Designing a minibinder against a bacterial thiol-disulfide isomerase

The site on this bacterial thiol-disulfide isomerase poses a mixed chemical problem. A strand offers backbone hydrogen bonds, a neighbouring helix mingles nonpolar side chains with arginines, and the nearby loops present proline and small polar groups. A binder has to cover the greasy patches without leaving polar atoms stranded. All structures and binding effects described here come from computation, not measurement.

Target sequence: MRDEPSGETGPPDGDTYILRLFIAGPSPLSRRAIVNTRRICETHLTGRYELEILDLSQNPELAGPHQIIGAPTLVKESPLPVRRFVGDMSRTAVILHGLGLPDAGGADPFSEP

Starting binder, 93 residues: SRIRAEFFAPDNVIKSFVNKALKLKASGKYSKDEIIKKLEQRGKDYVELARVLSDSGKKIKKFKRFIKKIAKIIRRFINGEISLDEAIKLMRQ

Predicted structure:
Amino acid sequence: MRDEPSGETGPPDGDTYILRLFIAGPSPLSRRAIVNTRRICETHLTGRYELEILDLSQNPELAGPHQIIGAPTLVKESPLPVRRFVGDMSRTAVILHGLGLPDAGGADPFSEP
Amino acid sequence: SRIRAEFFAPDNVIKSFVNKALKLKASGKYSKDEIIKKLEQRGKDYVELARVLSDSGKKIKKFKRFIKKIAKIIRRFINGEISLDEAIKLMRQ
Repeated sequence: MRDEPSGETGPPDGDTYILRLFIAGPSPLSRRAIVNTRRICETHLTGRYELEILDLSQNPELAGPHQIIGAPTLVKESPLPVRRFVGDMSRTAVILHGLGLPDAGGADPFSEP
Repeated sequence: SRIRAEFFAPDNVIKSFVNKALKLKASGKYSKDEIIKKLEQRGKDYVELARVLSDSGKKIKKFKRFIKKIAKIIRRFINGEISLDEAIKLMRQ
């Protein structure tokens, strides 16, 4: 397993995304969040992302420093600004908008952020 | 690989099962059989999670065997046949 990239050690430009997905145990909800996040990354960030998946049920002390108030939570650490998304990551257009990525142009304005 | 998932490391999986077992016991809400059933479901959930993260049937099969070993040992702990320390030692072998 590679060490977690953070801050100044990764690619510095705005094209490489540093993402963390916090889950709470190996539940079906966690599984959906992983599948959906992986799909977004492979479809929209091919070759320019790093994703770390962290389990709060194993390391609950991680929640405070990362300001995690629910799980699953996806955090875009880089490029700035930092963004957080709670849930199973099924609302692709909402996630793409929050990541600053183009979508298929049909974002539902009533989608939960 | 662009994806890191250290939560599958053997010590992290063991910690996950032990913490769940201790929480369920401490709650006072469940029989031994109910606790065992919940821990077996956690094992199934782990195997399913491995399937969405791995392309290797060989790695999934090896992980499934590890989960089955953990489940057998944790059952012995819940049933009072071995201590927690002894269970953890066995799981790490």

The binder's N-terminal loop runs along the target strand at L51 and I53. Its first helix approaches target Q58, and its second lies across target P26, R31, I34 and V35. Each step makes replacements in the binder and is compared with the baseline, the best design so far.

Step 1. K15→D/S16→M is predicted to be strongly deleterious. In the first helix, binder K15 rests against target Q58, while the shorter, acidic D15 finds no lasting partner. M16 meets target S57 and Q58 more fully than serine does, and binder D55 gains a salt bridge to target R38, but binder N12 loses its backbone hydrogen bond to Q58. Either replacement could be disturbing the fit at this polar loop.

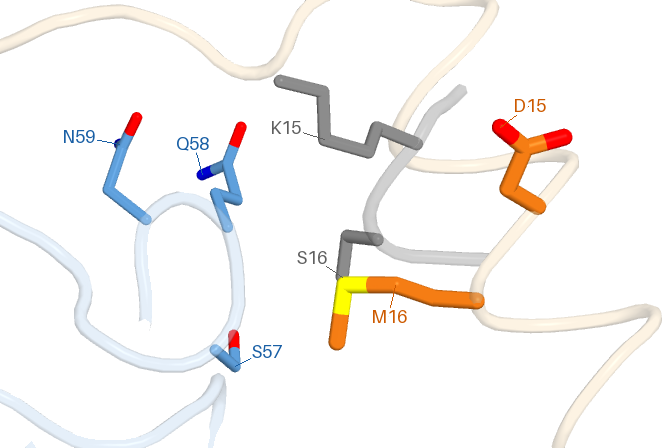
K15→D/S16→M beside target S57, Q58 and N59, with old side chains in gray, new ones in orange and target residues in blue. These views use one predicted model apiece and draw its polar contacts as dashes; only those that persist from model to model count as bonds in the text.

Step 2. For L49→Y/D55→E, the predicted effect is strongly deleterious. Binder L49, in the second helix, sits among target P26, R31 and I34. Tyrosine reaches further, to target I23, G25 and S30, and hydrogen-bonds to the G25 backbone, while binder E55 only grazes target R38. Binder F7 loses its contact with I23, so the new ring may be crowding a neighbour. Extra contacts need not mean a better fit.

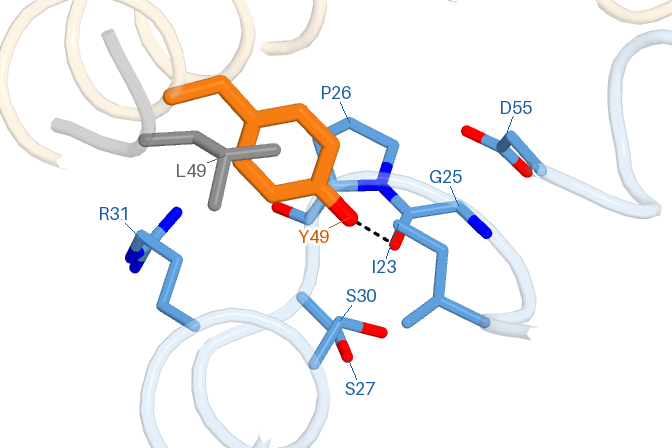
L49→Y among target I23, G25, P26, S30 and R31.

Step 3. E6→K/L49→V is predicted to be neutral. Binder position 6 skims target I53 with either charge. The smaller V49 keeps target P26 and R31 but no longer reaches I34, suggesting that this spot tolerates some loss of nonpolar bulk. The starting design remains the baseline.

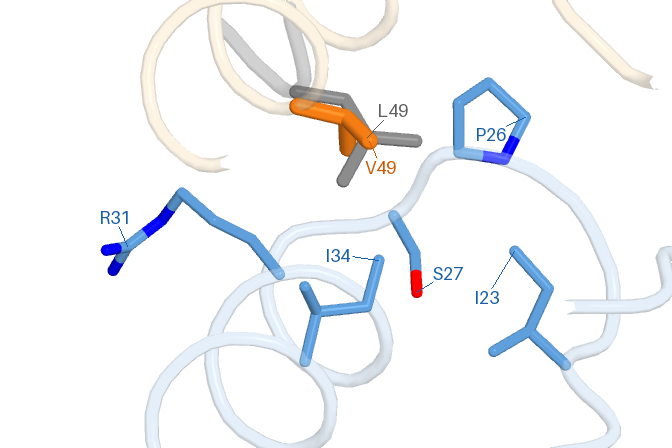
L49→V near target P26, R31 and I34.

Step 4. The pair S16→G/D45→N is predicted to be beneficial. G16 stays at the fringe of target S57 and Q58, and N45 lies against target P26 as the aspartate does. What is new is a hydrogen bond from binder N19 to the backbone of Q58. Removing the serine side chain may let the first helix settle closer, though the two effects are not separated. Both replacements enter the baseline.

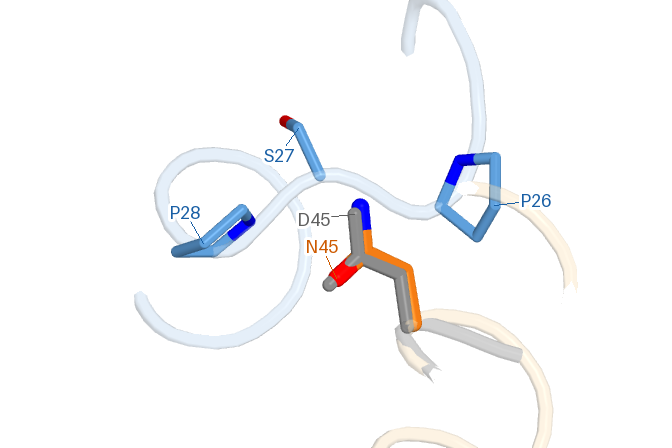
D45→N beside target P26, S27 and P28.

Step 5. L22→K/V52→I comes out neutral in the prediction. Binder position 22 has no persistent target contact as leucine or lysine. I52, like valine, touches target R31 and V35 and hydrogen-bonds through its backbone to target R38. The added carbon seems to fit without offering anything new.

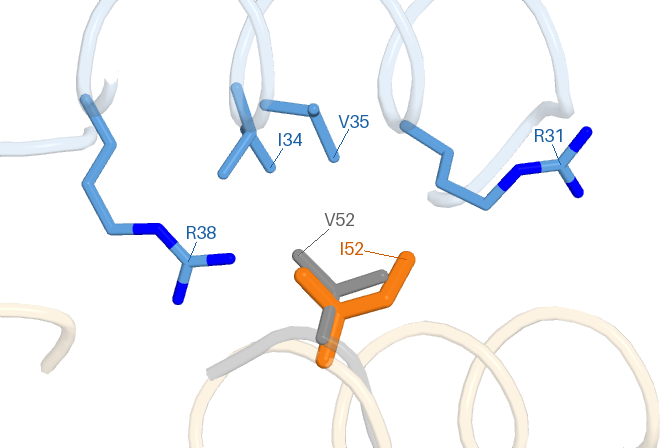
V52→I against target R31, I34, V35 and R38.

Step 6. R4→Y/L49→I is predicted to be neutral. Binder R4 forms salt bridges with target E50 and E52 in the baseline model. Tyrosine lies against both glutamates instead and preserves the backbone hydrogen bonds to target L51 and I53. I49 keeps the leucine's partners, and binder N45 gains a hydrogen bond to the target P26 backbone. The salt bridges appear replaceable, at least in this combination.

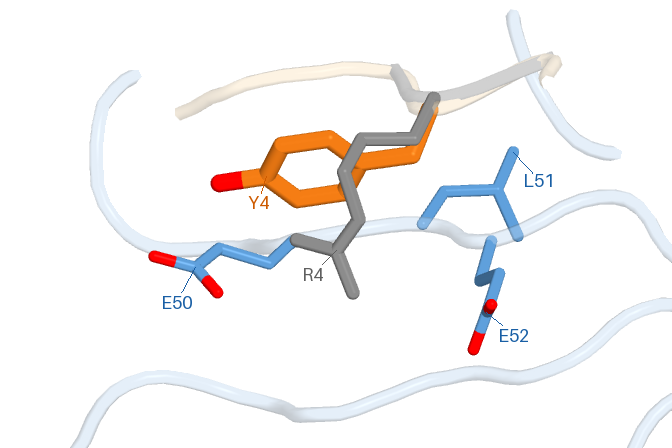
R4→Y over target E50, L51 and E52.

Step 7. A deleterious effect is predicted for R2→Y/K15→M. Y2 retains the backbone pairing with target L51. M15, however, gives up the lysine's contact with target Q58 and its hydrogen bond to target N59, and binder N19 lets go of the Q58 backbone. Methionine cannot stand in for lysine as a hydrogen-bond donor, which may matter here, but the tyrosine could also contribute.

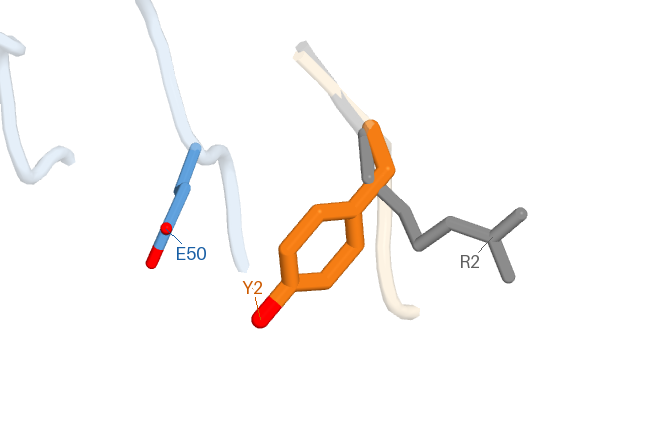
R2→Y near target E50.

Step 8. R4→H/V52→A is predicted to be deleterious. H4 keeps the strand pairing and hydrogen-bonds to target E50, but lacks the arginine's salt bridges and its contact with target E52. A52 holds the backbone bond to target R38 yet is too short to reach R31 and V35. Since step 6 tolerates losing the salt bridges, the uncovered helix surface is a plausible cause.

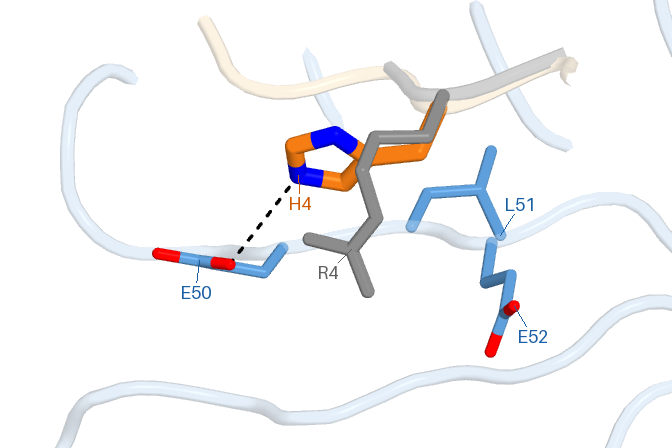
R4→H over target E50, L51 and E52.

Step 9. With R2→I/L53→F, the predicted result is neutral. I2 extends the backbone pairing from target L51 to Y49, and binder F53 covers target I34 and I53 just as leucine does. This nonpolar patch apparently has room for a ring but does not reward it.

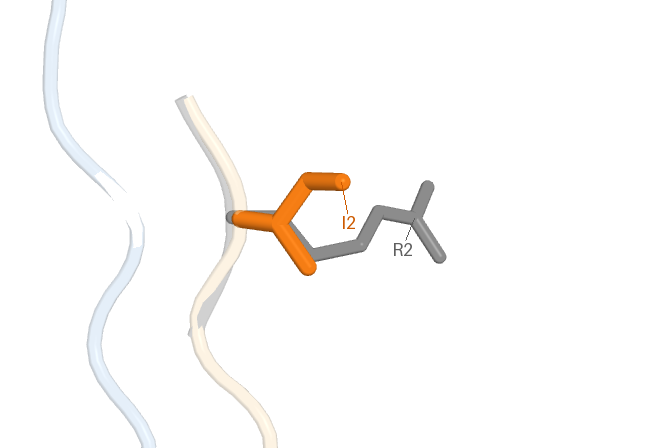
R2→I, with no target residue close enough to be drawn.

Step 10. V13→H/L49→I is predicted to be neutral, although the binder shifts on the target. H13 hydrogen-bonds to target Q58, which valine only brushes, and I49 keeps target P26, R31 and I34. Binder K15 gains a salt bridge to target E61, while binder R4 loses its salt bridge to E52 and its backbone bond to target I53. Gains and losses may simply cancel.

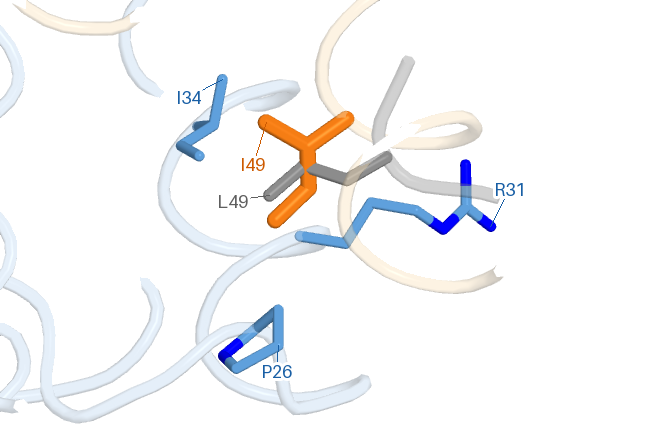
L49→I among target P26, R31 and I34.

Step 11. The prediction for F7→L/R42→E is beneficial. In the N-terminal loop, L7 gives up target I23 but keeps target I53, D55 and the backbone bond to Q58. In the second helix, E42 stays against target P26 and loses the arginine's salt bridge to target D55 and hydrogen bond to S57. These losses do not explain the improvement, and neither replacement can take the credit alone. Both are carried into the new baseline.

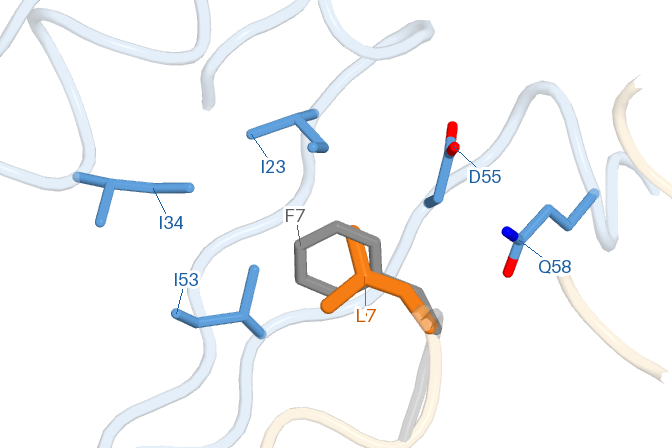
F7→L near target I23, I34, I53, D55 and Q58.

Step 12. V52→I/I60→V is predicted to be neutral. I52 trades target V35 for I34 while keeping R31 and the bond to R38, so it still covers the target helix. Binder position 60, in the third helix, stays out of the interface. Binder L7 and K15 lose their contacts with target D55 and Q58, respectively, at no evident cost.

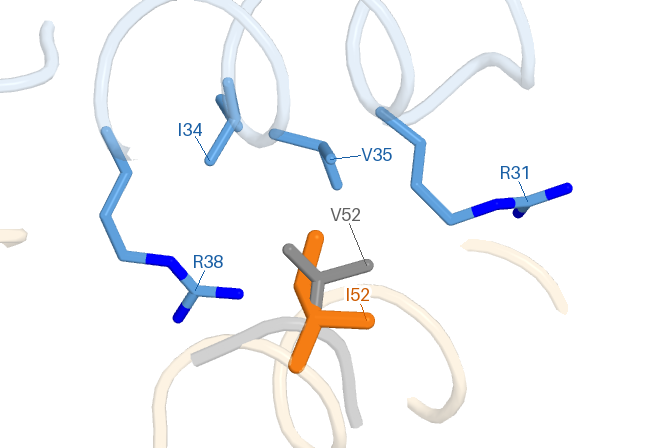
V52→I beside target R31, I34, V35 and R38.

Step 13. R4→V/L49→E is predicted to be strongly deleterious, and the binder adopts a different pose. V4 loses the backbone pairing with target L51 and I53. E49 leaves target P26 and I34 to meet V35 and form a salt bridge with R31. A carboxylate is costly to bury on a nonpolar patch, which could drive the rearrangement, though the valine may share responsibility.

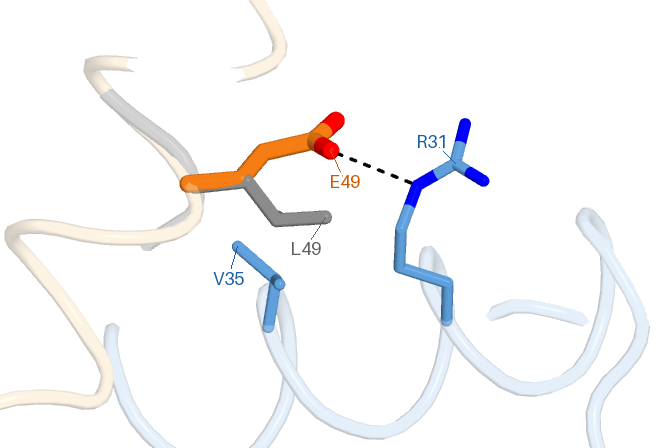
L49→E near target R31 and V35, with the old binder laid onto the new pose.

Step 14. E6→K/N45→D has a neutral predicted effect. Binder position 6 has no regular partner, and D45 meets target P26 as asparagine does, while binder K15 slips from target Q58. That aspartate can return hints that G16 matters more in step 4, although the background now differs and K6 is also present.

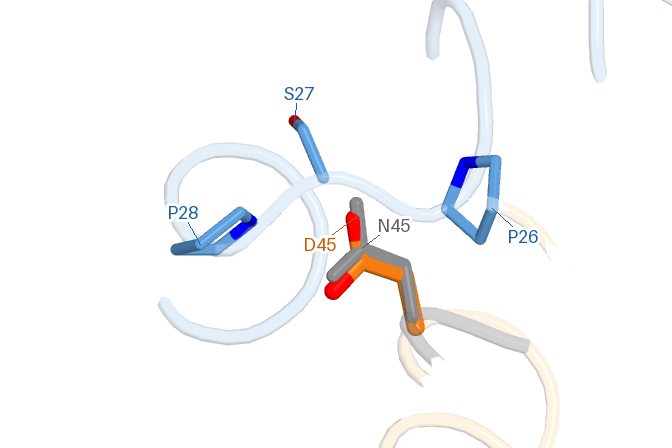
N45→D beside target P26, S27 and P28.

Step 15. A5→P/V13→L is predicted to be strongly deleterious. Before and after, binder position 5 only skirts target I53, and position 13 target Q58. Elsewhere, binder L7, K15 and V52 lose target D55, Q58 and R31, respectively, while polar contacts to target E50 and D55 appear. Proline may distort the loop next to the paired strand, but the contacts do not settle the cause.

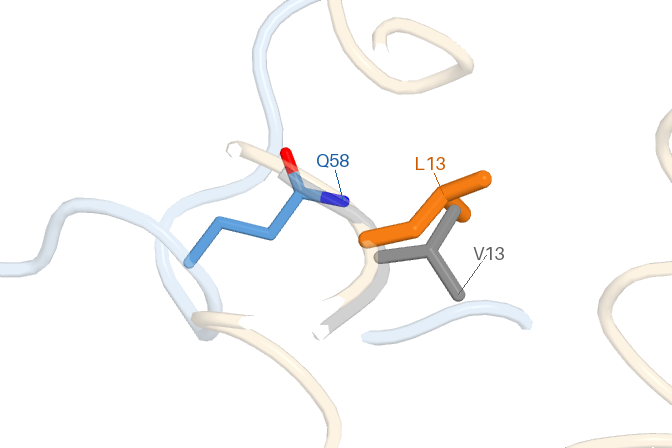
V13→L near target Q58.

Step 16. For L7→Y/E42→F, the predicted outcome is deleterious. Y7 reaches target I23 and Q58 and hydrogen-bonds to target D55, but leaves target I53. F42 meets target P26 as glutamate does. Meanwhile binder I3 loses target R38, and binder R4 loses target E52 and its backbone bond to L51. The larger residue at 7 may be prying the loop off the strand.

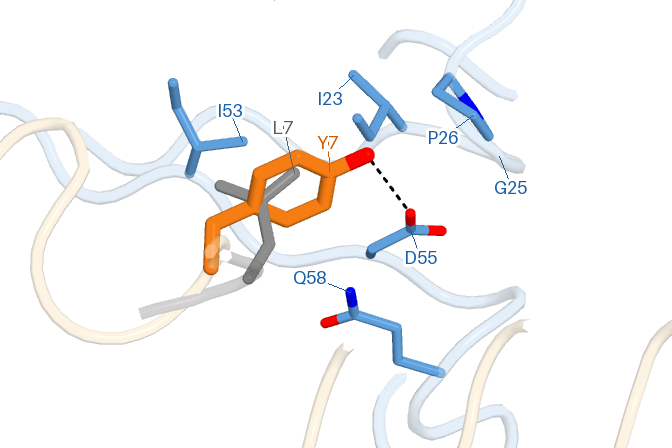
L7→Y near target I23, I53, D55 and Q58, with the old binder laid onto the new pose.

Step 17. A5→V/V52→I is predicted to be neutral. V5 makes fuller contact with target I53 than alanine does, but binder L7 loses target I53 and D55, and binder K15 loses target Q58. I52 keeps the valine's partners. Coverage of I53 seems to pass from one binder residue to another without net gain.

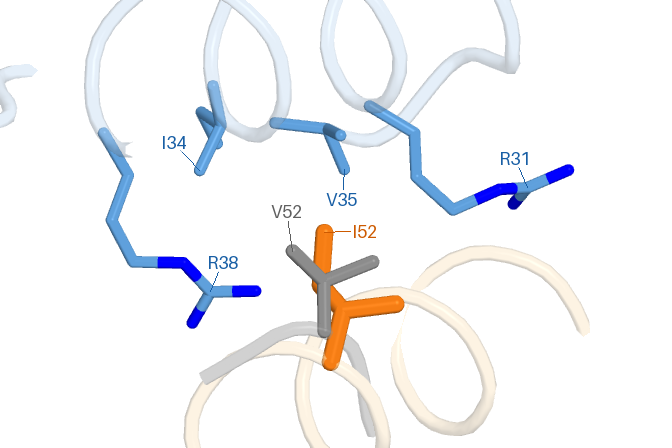
V52→I facing target R31, I34, V35 and R38.

Step 18. The combination R2→Y/G16→A is predicted to be deleterious. Y2 trades the arginine's contacts with target G47 and Y49 for a hydrogen bond to E50 and added backbone pairing with Y49. A16 no longer brushes target S57, and binder N12 and N19 lose hydrogen bonds to target Q58 and S57, respectively. Even a methyl group may hold the helix away, but Y2 also appears in step 7 and could be responsible.

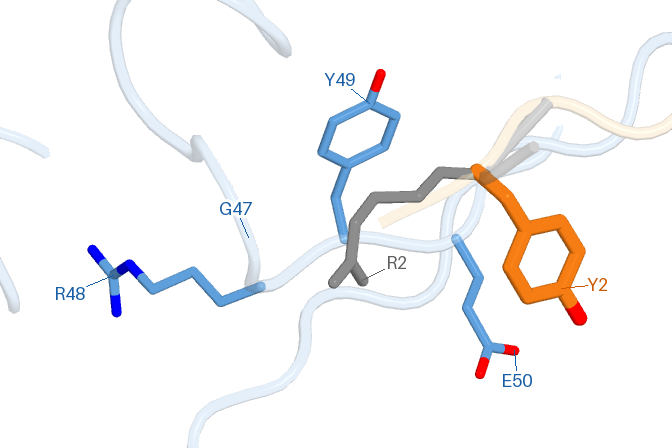
R2→Y near target G47, R48, Y49 and E50.

The best design overall is the baseline from step 11, carrying F7→L/S16→G/R42→E/D45→N. It is predicted to be a large improvement on the start, and its interface is modelled with confidence.

Final sequence: SRIRAELFAPDNVIKGFVNKALKLKASGKYSKDEIIKKLEQEGKNYVELARVLSDSGKKIKKFKRFIKKIAKIIRRFINGEISLDEAIKLMRQ

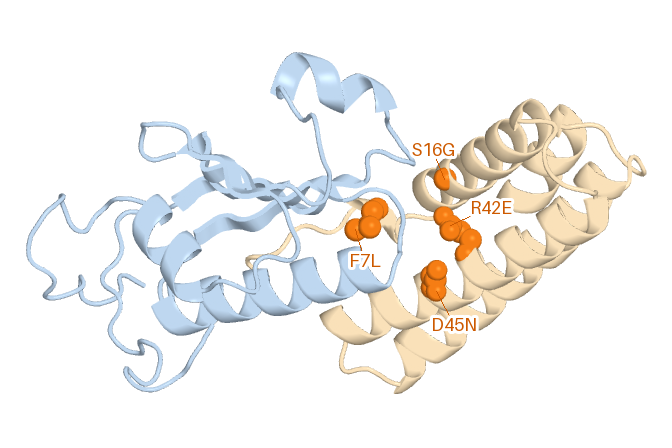
The final complex, with the target in pale blue, the binder in pale orange and side chains that differ from the start as orange spheres.

The predictions favor a binder whose residues 2 and 4 pair, backbone to backbone, with target L51 and I53, with nonpolar I3 and L7 alongside. Binder position 2 accepts arginine or isoleucine, and position 4 arginine or tyrosine. Against the target helix, they favor leucine, isoleucine or valine at binder 49, valine or isoleucine at 52, and leucine or phenylalanine at 53. Binder E42, N45 and Y46 cover target P26, with aspartate also tolerated at 45. Near target S57 and Q58, the preferred arrangement is glycine at binder 16 amid polar N12, K15 and N19.

Because replacements come in pairs, the cautions are provisional. The predictions disfavor designs with tyrosine or glutamate at binder 49, alanine at 52, proline at 5, tyrosine at 2 or 7, aspartate or methionine at 15, and alanine or methionine at 16. Overall, they favor intact backbone pairing and moderately sized nonpolar side chains over added bulk or extra salt bridges.